# Fitting a helical minibinder to a peptidoglycan-binding domain

A protein surface that mixes rings, exposed backbone and polar side chains poses a problem of chemical matching. A binder has to cover the nonpolar parts closely, yet any polar group it cuts off from water needs a new partner. The target here, a peptidoglycan-binding domain-containing protein from Bacillota, presents such a surface to an 80-residue minibinder.

Target sequence, possibly a single domain of the protein: MADQLVLRAQQYLNSMYGTHGAWVDLEENGLTGTVMIEGLVRAFQIQNNVPNVTGYLGPYTIQVMKNLPKISKMDPEDEPDPNVCLIQCALFCKGYNAGGVTGICYTTGENAVKEMQEDANIGVTGVIDWKVWAGLFSMYWFKLVSGGNTTMQTIQR

Starting binder sequence: MKNFKKAKKIEEEAEKDIDGAFAILIKKGKTPEEAYKKILETLEIERDGAKGKASQDYKDFLDNEKVYAEEKLKEAIENQ

Modelled complex:
């Protein structure tokens, strides 16, 4: 069954990254699958200047995630952050309601991050750190993509 | 022919990914040995998480990364 929040994520990603030479257009069908998660990883790699835009979450991309500043709850009047847009898209794909693809992680977004952190059995802070990035961008995580949350539990340890 | 080209592309992408991670860790002050050990630790976590659900191409990518990083670690130790 098509998901309206996933559809919004697909539309955003195609619009934002569609002119980049490494981008592969997503089918705008509201379905989360391996292609959608690969698309999310490509978007991260493009946005954060990973030169090897593979759509695969490997050690280079993980190190880039570790180098990103942590994102705490923003103010509603802050400048939109493209990385927050990516988190919001990934939250939708994993079954969390981030509220929108706004670039502003406020009350609804913070609560969605906390729900994800609790489900992944990691520290429930509402703060977007590398574990939130890696968990949300994993190929096989639990709520929308087939599979368990084994990778998230391993990362915690 | 298609399978050969795909496998070679995955291998090349894996090697570039390892080299990129290595460069970051070296810049942070790790020795080559420390960098590859850290990379292999990360790969163990990712490979464990990929069991069952990740695409075969993604699993092949991670396998190639492991083989390459192990070769590079051995070289780093031998060059001490």
């Amino acid at each position: 069954m098509a998901d309206q929040l996933v559809l919004r994520a697909q539309q955003y990603l195609n619009s934002m990254y569609g002119t980049h030479g490494a981008w592969v257009d997503l089918e705008e069908n509201g379905l989360t699958g391996t292609v959608m998660i690969e698309g999310l990883v490509r978007a991260f790699q493009i946005q954060n200047n990973v030169p090897n835009v593979t759509g695969y979450l490997g050690p280079y991309t993980i190190q880039v995630m570790k180098n990103l500043p942590k994102i705490s709850k923003m103010d509603p009047e802050d400048e939109p952050d493209p990385n927050v847009c990516l988190i919001q898209c990934a939250l939708f794909c994993k079954g969390y309601n981030a509220g929108g693809v706004t670039g502003i992680c406020y009350t609804t977004g913070e609560n969605a991050v906390k729900e994800m952190q609790e489900d992944a059995n990691i520290g429930v802070t509402g703060v977007i750190d590398w574990k939130v990035w890696a968990g949300l961008f994993s190929m096989y995580w639990f709520k929308l993509v087939s599979g368990g949350n084994t990778t998230m539990q391993t990362i915690q340890r | 022919m298609k399978n050969f080209k795909k496998a070679k592309k995955i291998e090349e992408e894996a090697e570039k990914d390892i080299d990129g991670a290595f460069a970051i860790l070296i810049k942070k002050g790790k020795t080559p040995e420390e960098a590859y050990k850290k990379i292999l630790e990360t790969l163990e976590i990712e490979r464990d998480g990929a069991k069952g659900k990740a695409s075969q191409d993604y699993k092949d990518f991670l396998d190639n990364e492991k083989v390459y990083a192990e070769e590079k670690l051995k070289e780093a130790i031998e060059n001490q």

The structures and binding effects are all computed, not measured, and may be mistaken.

In the starting model, binder helix 1 lies along the target helix that runs from Pro59 to Asn67. Helix 2 meets the same helix around Pro59 and Ile62, the following loop reaches target Tyr140, and helix 3 covers target Tyr56. Each new design is made from, and compared with, the best so far, called the working design.

## Helix 2 at target Gly58 and Pro59

Leu43Ala is predicted to weaken binding. Binder Leu43, on helix 2, rests against the ring of target Pro59. The variant cannot be placed reliably on the target, but a methyl group probably falls short of the ring and leaves it less well covered. Leucine is kept.

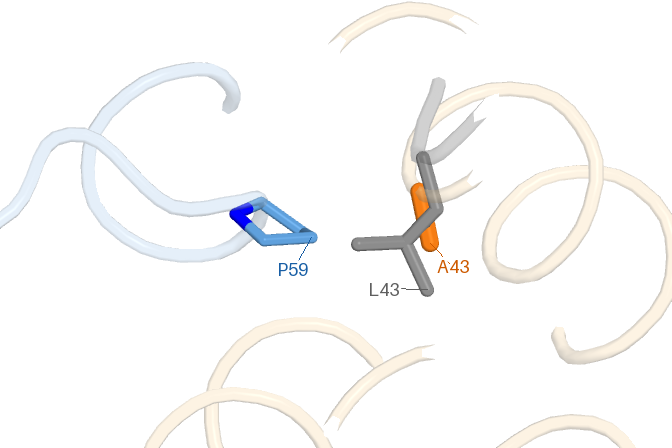
Leu43Ala overlaid on the earlier pose beside target Pro59, with the old side chain gray, the new one orange and target residues blue. Here and below, any dashes link polar atoms that lie close in one sampled model; the text goes by what most predictions agree on, which may be fewer bonds.

Glu46Thr is expected to reduce affinity sharply. Binder Glu46 lies against target Gly58, where the lack of a side chain leaves the backbone accessible. There is no dependable model of the variant complex, though threonine, short and branched close to its own backbone, may be unable to reach this surface.

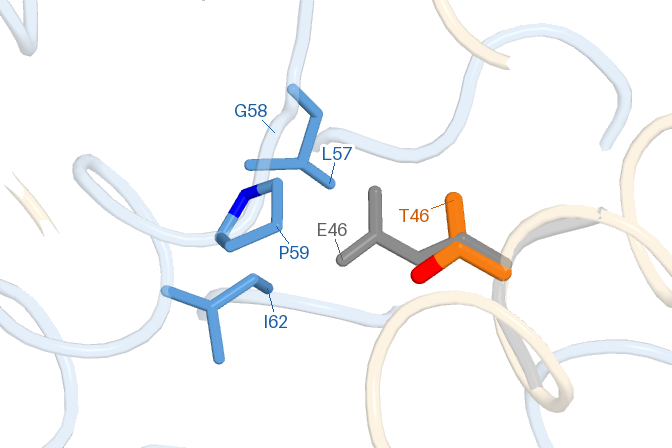
Glu46Thr on the earlier pose, with target Leu57, Gly58, Pro59 and Ile62.

With Glu46Tyr, predicted binding is also far weaker. The variant's position is again uncertain, but a rigid aromatic ring may be too large for the space glutamate occupies beside target Gly58. Together, the two replacements show that removing the charge is not sufficient, and suggest that shape matters. Neither is kept.

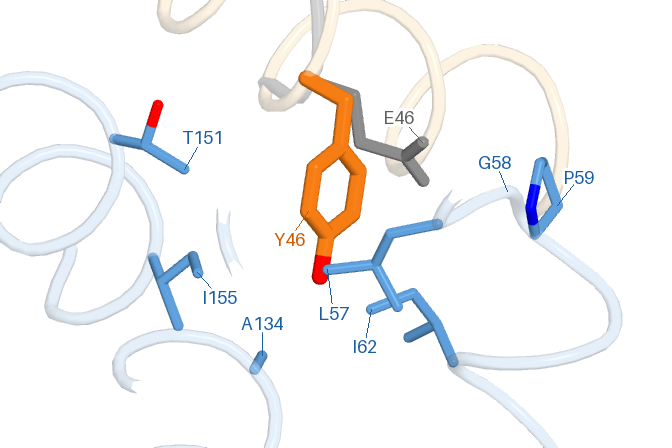
Glu46Tyr on the earlier pose, with target residues including Leu57, Gly58, Pro59 and Ile62.

## Along the target helix from Pro59 to Asn67

Lys28Asp + Asp57Phe is expected to be a weaker binder. Binder Lys28, on helix 1, hydrogen-bonds to target Asn67, while binder Asp57, on helix 3, only grazes target Tyr56. Aspartate may be too short to keep the hydrogen bond, but with paired mutations and no reliable model, the loss cannot be assigned to either.

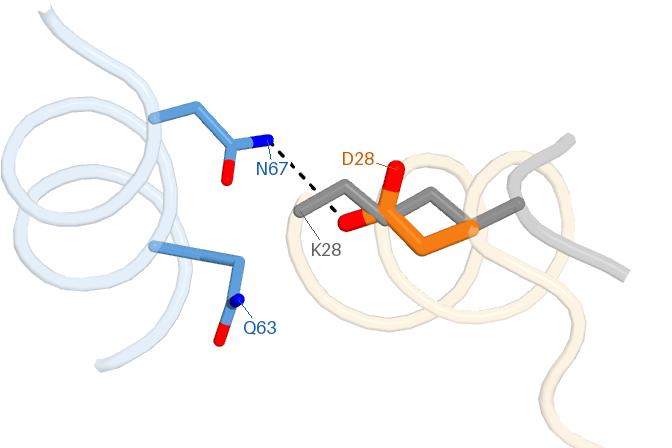
Lys28Asp beside target Gln63 and Asn67.

Ile24Phe + Ile45Asn is predicted to weaken binding greatly. Binder Ile24 sits against target Tyr60 and Gln63, whereas binder Ile45 has no consistent partner on the target. The new contacts cannot be read with confidence. Phenylalanine could crowd the interface, and asparagine, a poor helix former, could unsettle helix 2.

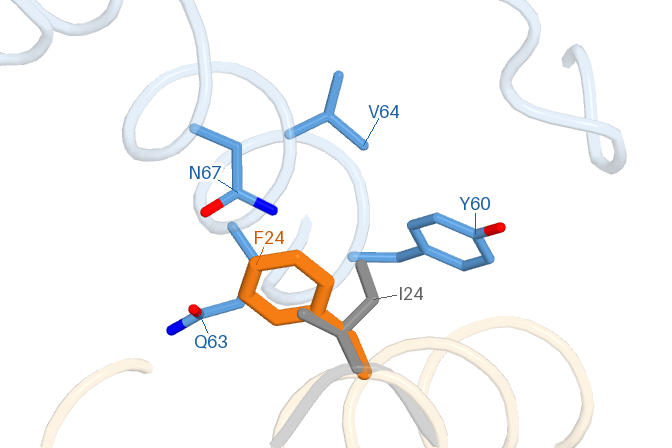
Ile24Phe on the earlier pose, with target Tyr60, Gln63, Val64 and Asn67.

The charge reversal Glu65Lys is expected to hurt. Binder Glu65, on helix 3, touches target Pro59, and the lysine variant yields no trustworthy arrangement. Contact with an uncharged ring does not explain the preference for glutamate.

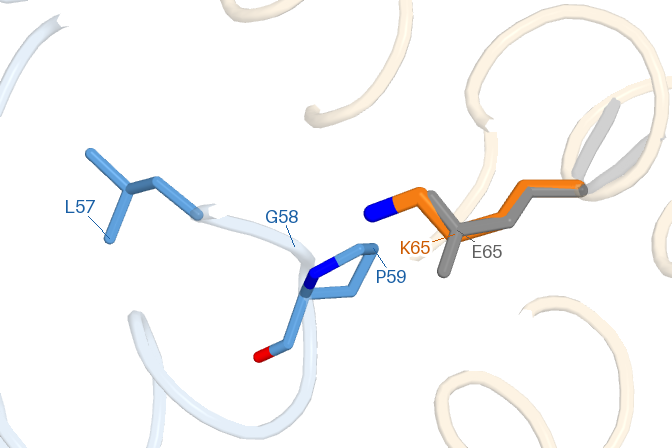
Glu65Lys on the earlier pose, near target Leu57, Gly58 and Pro59.

For Asp17Leu + Ala21Ser, predicted binding is much weaker. On binder helix 1, Asp17 lies against target Gly58 and Tyr60 and hydrogen-bonds to the Tyr60 backbone. Binder Ala21 fits against target Pro59 and Tyr60. Aspartate suits the first turn of a helix, where backbone NH groups lack partners, and leucine's side chain cannot accept such a bond. Serine, meanwhile, brings a hydroxyl to a largely nonpolar contact. Either could be responsible, and the variant's placement is unresolved. The starting sequence remains the working design.

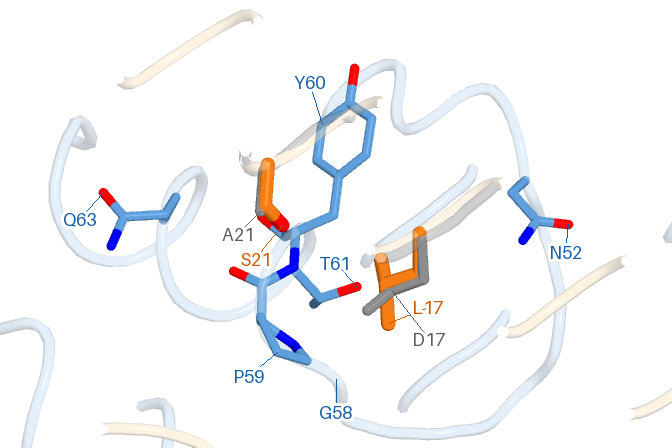
Asp17Leu + Ala21Ser on the earlier pose, with target residues including Gly58, Pro59 and Tyr60.

The charge reversal Lys38Glu is predicted to strengthen binding greatly. Binder Lys38, on helix 2, holds a positive charge close to target Lys66. Glutamate instead forms a salt bridge with that lysine and a hydrogen bond to target Gln63, and binder Lys28 also gains a bond to Gln63. The size of the effect plausibly comes from removing a repulsion and adding an attraction in one step. Lys38Glu enters the working design.

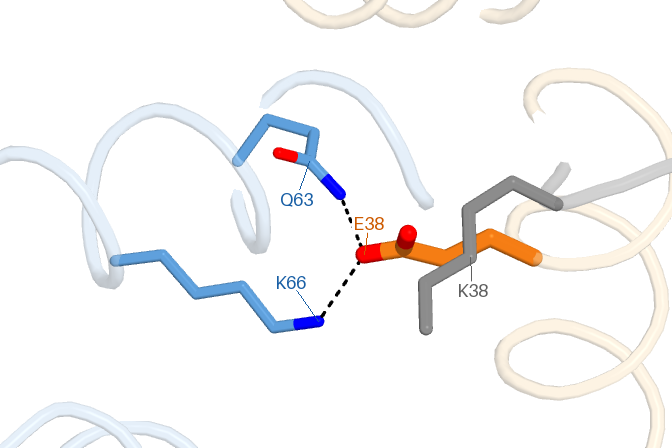
Lys38Glu with target Gln63 and Lys66.

Glu13Asn + Glu65His is expected to be a far weaker binder. On helix 1, binder Glu13 contacts target Asn52 and Thr54 and makes a backbone hydrogen bond with Asn52. Asparagine still bonds to Asn52 and touches Thr54, while binder His65 meets target Pro59 more fully than glutamate does in the working design. However, the binder shifts. Its Ile18 and Phe61 gain contacts, but its Asp17 loses both target Gly58 and the bond to the Tyr60 backbone, and its Ala21 parts from Tyr60. These losses probably outweigh the gains, whichever mutation causes them.

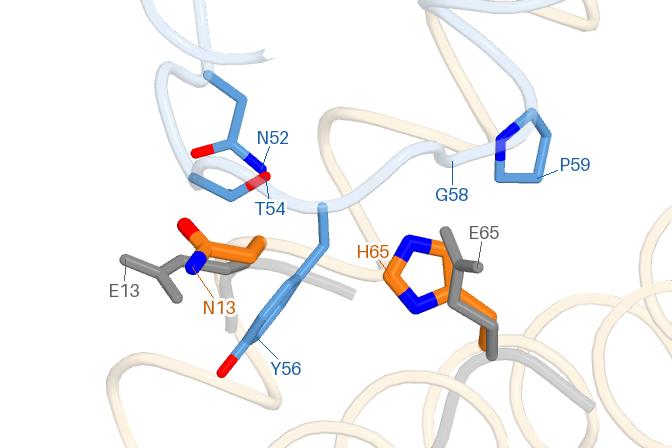
Glu13Asn + Glu65His with target Asn52, Thr54, Tyr56, Gly58 and Pro59.

Ile24Gln is expected to reduce affinity. Glutamine meets target Tyr60 and Gln63, as isoleucine does, although binder Glu46 loses its contact with target Gly58. A polar amide is probably a poorer neighbor for the tyrosine ring than a compact hydrocarbon, so an unchanged set of partners need not mean an equally good fit.

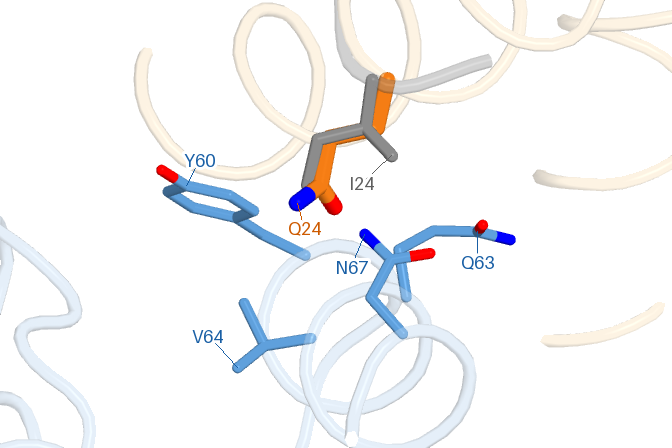
Ile24Gln among target Tyr60, Gln63, Val64 and Asn67.

Lys28His + Leu43Val is expected to enhance affinity. Binder His28 keeps the hydrogen bond to target Asn67 but gives up the one to Gln63, and binder Val43 still covers target Pro59. Valine may retain nonpolar bulk that alanine lacks. Elsewhere, binder Asp48 gains a salt bridge with target Lys143, and binder Ala50 settles against target Tyr140. In exchange, binder Thr42 and Glu46 lose contacts with target Ile62 and Gly58, respectively, and binder Ser55 loses a hydrogen bond to the target's own Glu38. Neither mutation can be credited alone, and both join the working design.

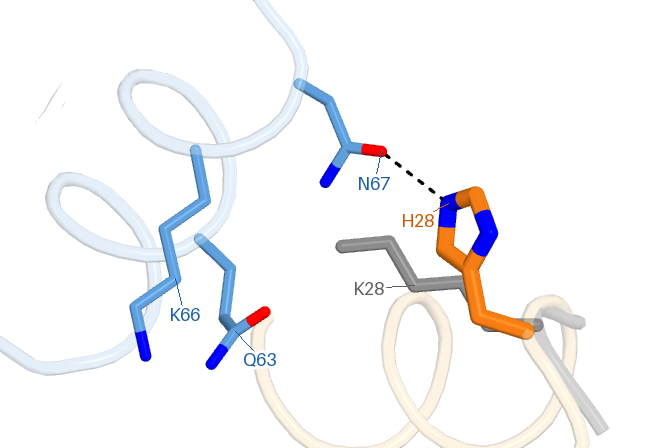
Lys28His with target Gln63, Lys66 and Asn67.

With Leu25Ser, predicted binding is weaker. Binder Leu25, on helix 1, leans on target Gln63, and serine replaces that contact with a hydrogen bond. Binder Ser55 regains its bond to target Glu38, but binder Glu38 loses its bond to Gln63. The design seems to give up leucine's nonpolar surface merely to change the partner of Gln63, and leucine stays.

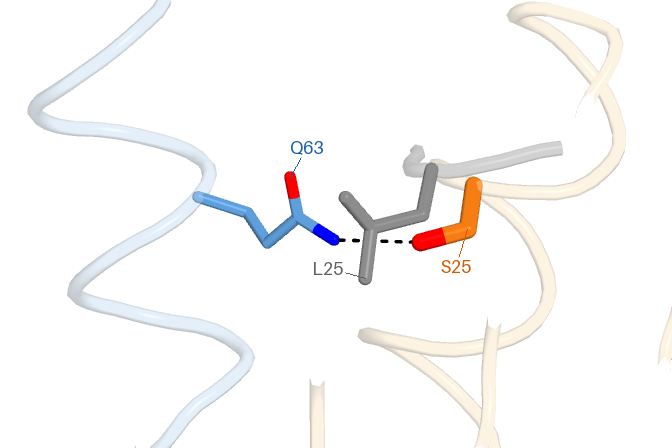
Leu25Ser beside target Gln63.

## Around the target's tyrosines and adjoining backbone

Ala50Lys is predicted to weaken binding. Binder Ala50, late in helix 2, sits against target Tyr140, which lysine hardly reaches. A small methyl group may lie on the ring more readily than a long, flexible chain whose charged tip favors water.

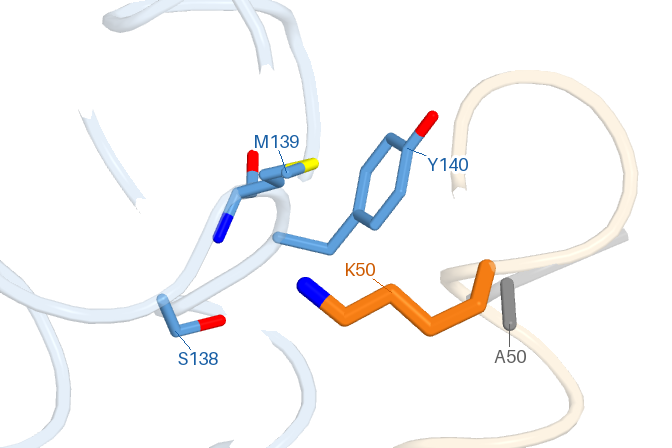
Ala50Lys with target Ser138, Met139 and Tyr140.

Phe61Ile is expected to hurt substantially. Both side chains reach from helix 3 to target Tyr56, but with isoleucine, helix 1 loses contacts. Binder Glu13 no longer touches or hydrogen-bonds to target Asn52, and binder Asp17 no longer rests on target Tyr60. The broad phenyl ring may both suit Tyr56 and help hold the neighboring binder helix in place.

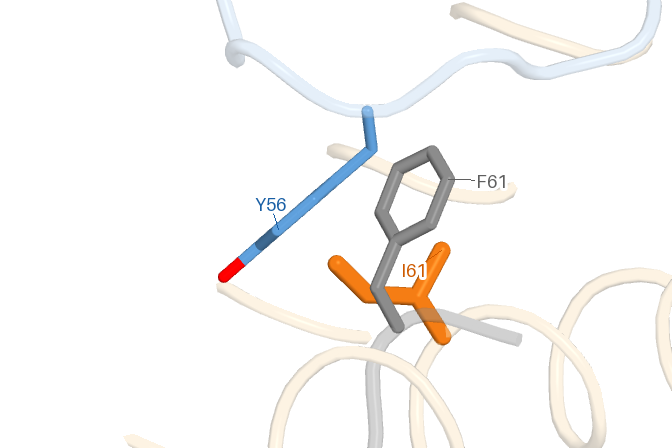
Phe61Ile beside target Tyr56.

For Ala21Tyr + Ile45Gly, predicted binding is far weaker. In the working design, binder Ala21 is tucked against target Pro59 and Tyr60, and binder Ile45 now touches target Leu144. Tyrosine may not fit in alanine's space, while glycine removes a nonpolar side chain and tends to loosen helices. No dependable complex is available to distinguish these explanations.

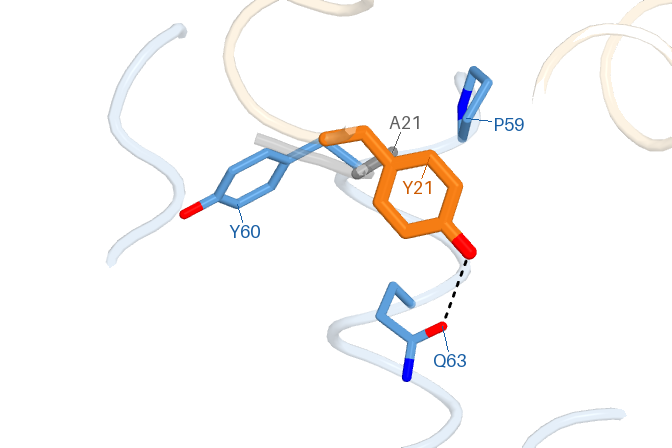
Ala21Tyr with target Pro59, Tyr60 and Gln63.

Gly20Glu is expected to reduce affinity greatly. Binder Gly20, on helix 1, only brushes target Tyr60. Glutamate makes fuller contact, and binder Ser55 gains a hydrogen bond to target Glu38, so the contacts alone do not explain the result. One possibility is the cost of stripping water from a carboxylate beside an aromatic ring.

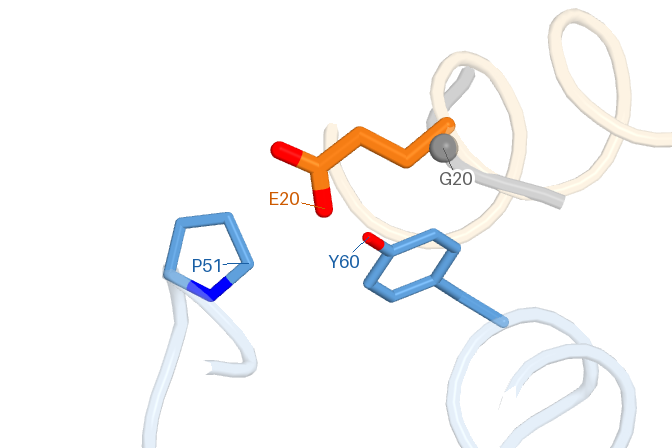
Gly20Glu with target Pro51 and Tyr60.

Lys53His leaves predicted binding about the same. Either residue in this binder loop makes only glancing contact with target Thr34, consistent with a side chain that contributes little to the interface. The working design retains lysine.

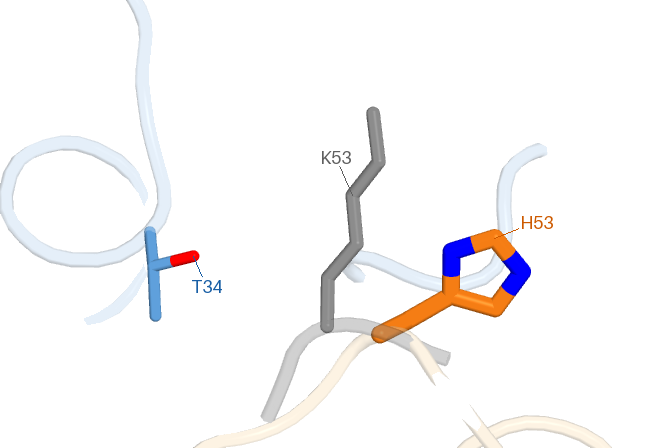
Lys53His near target Thr34.

Glu46Leu is predicted to strengthen binding. In the working design, binder Glu46 merely skirts target Leu57, Gly58, Ile62, Tyr140 and Leu144, a largely nonpolar group. Leucine fits against Leu57 and Gly58. Binder Tyr58 also gains contact with target Leu57, binder Lys53 gains a backbone hydrogen bond with target Tyr140, and binder Ser55 bonds to target Glu38, although binder Ala50 leaves Tyr140. Leucine plausibly offers more reach than threonine without the bulk of tyrosine, though those were tested in the starting design. The mutation is kept.

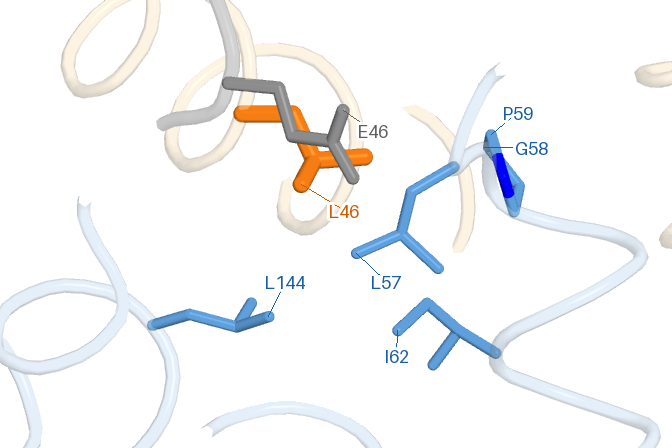
Glu46Leu with target Leu57, Gly58, Pro59, Ile62 and Leu144.

## The interface as a whole

The best design overall carries Lys28His + Lys38Glu + Leu43Val + Glu46Leu. It is expected to be a much stronger binder than the start, and its interface is modelled with confidence.

Final binder sequence: MKNFKKAKKIEEEAEKDIDGAFAILIKHGKTPEEAYKEILETVEILRDGAKGKASQDYKDFLDNEKVYAEEKLKEAIENQ

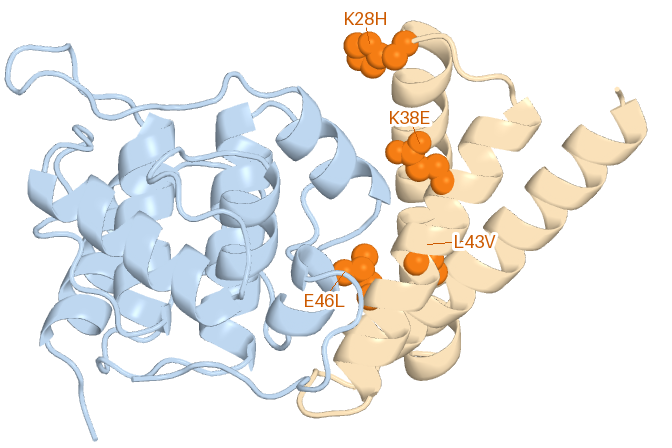
The final complex, with the target pale blue, the binder pale orange and the side chains that differ from the start as orange spheres.

The predictions favor a close, mostly nonpolar fit around target Leu57, Gly58 and Pro59, supplied by binder Ala21, Ile39, Thr42, Val43 and Leu46. Binder position 46 does best with leucine, and position 43 appears to need more bulk than alanine. Beside this center, the favored binder keeps aromatic Phe61 and Tyr58 against target Tyr56, and aliphatic Ile24 and Leu25 along the surface formed by target Tyr60 and Gln63.

Polar residues are favored where they have a definite partner. The clearest case is binder Glu38 opposite target Lys66. Binder Asp17 at the backbone of target Tyr60, binder Glu13 at target Asn52 and binder His28 at target Asn67 also belong to the modelled interface, although these positions were changed only in paired designs.

The predictions disfavor a positive charge facing target Lys66. On the binder, they also argue against threonine or tyrosine at 46, isoleucine at 61, glutamate at 20, lysine at 50 or 65, and the polar replacements tried at 24 and 25. An added contact or hydrogen bond is not enough to improve predicted binding, and each has to be weighed against what the rest of the interface gives up.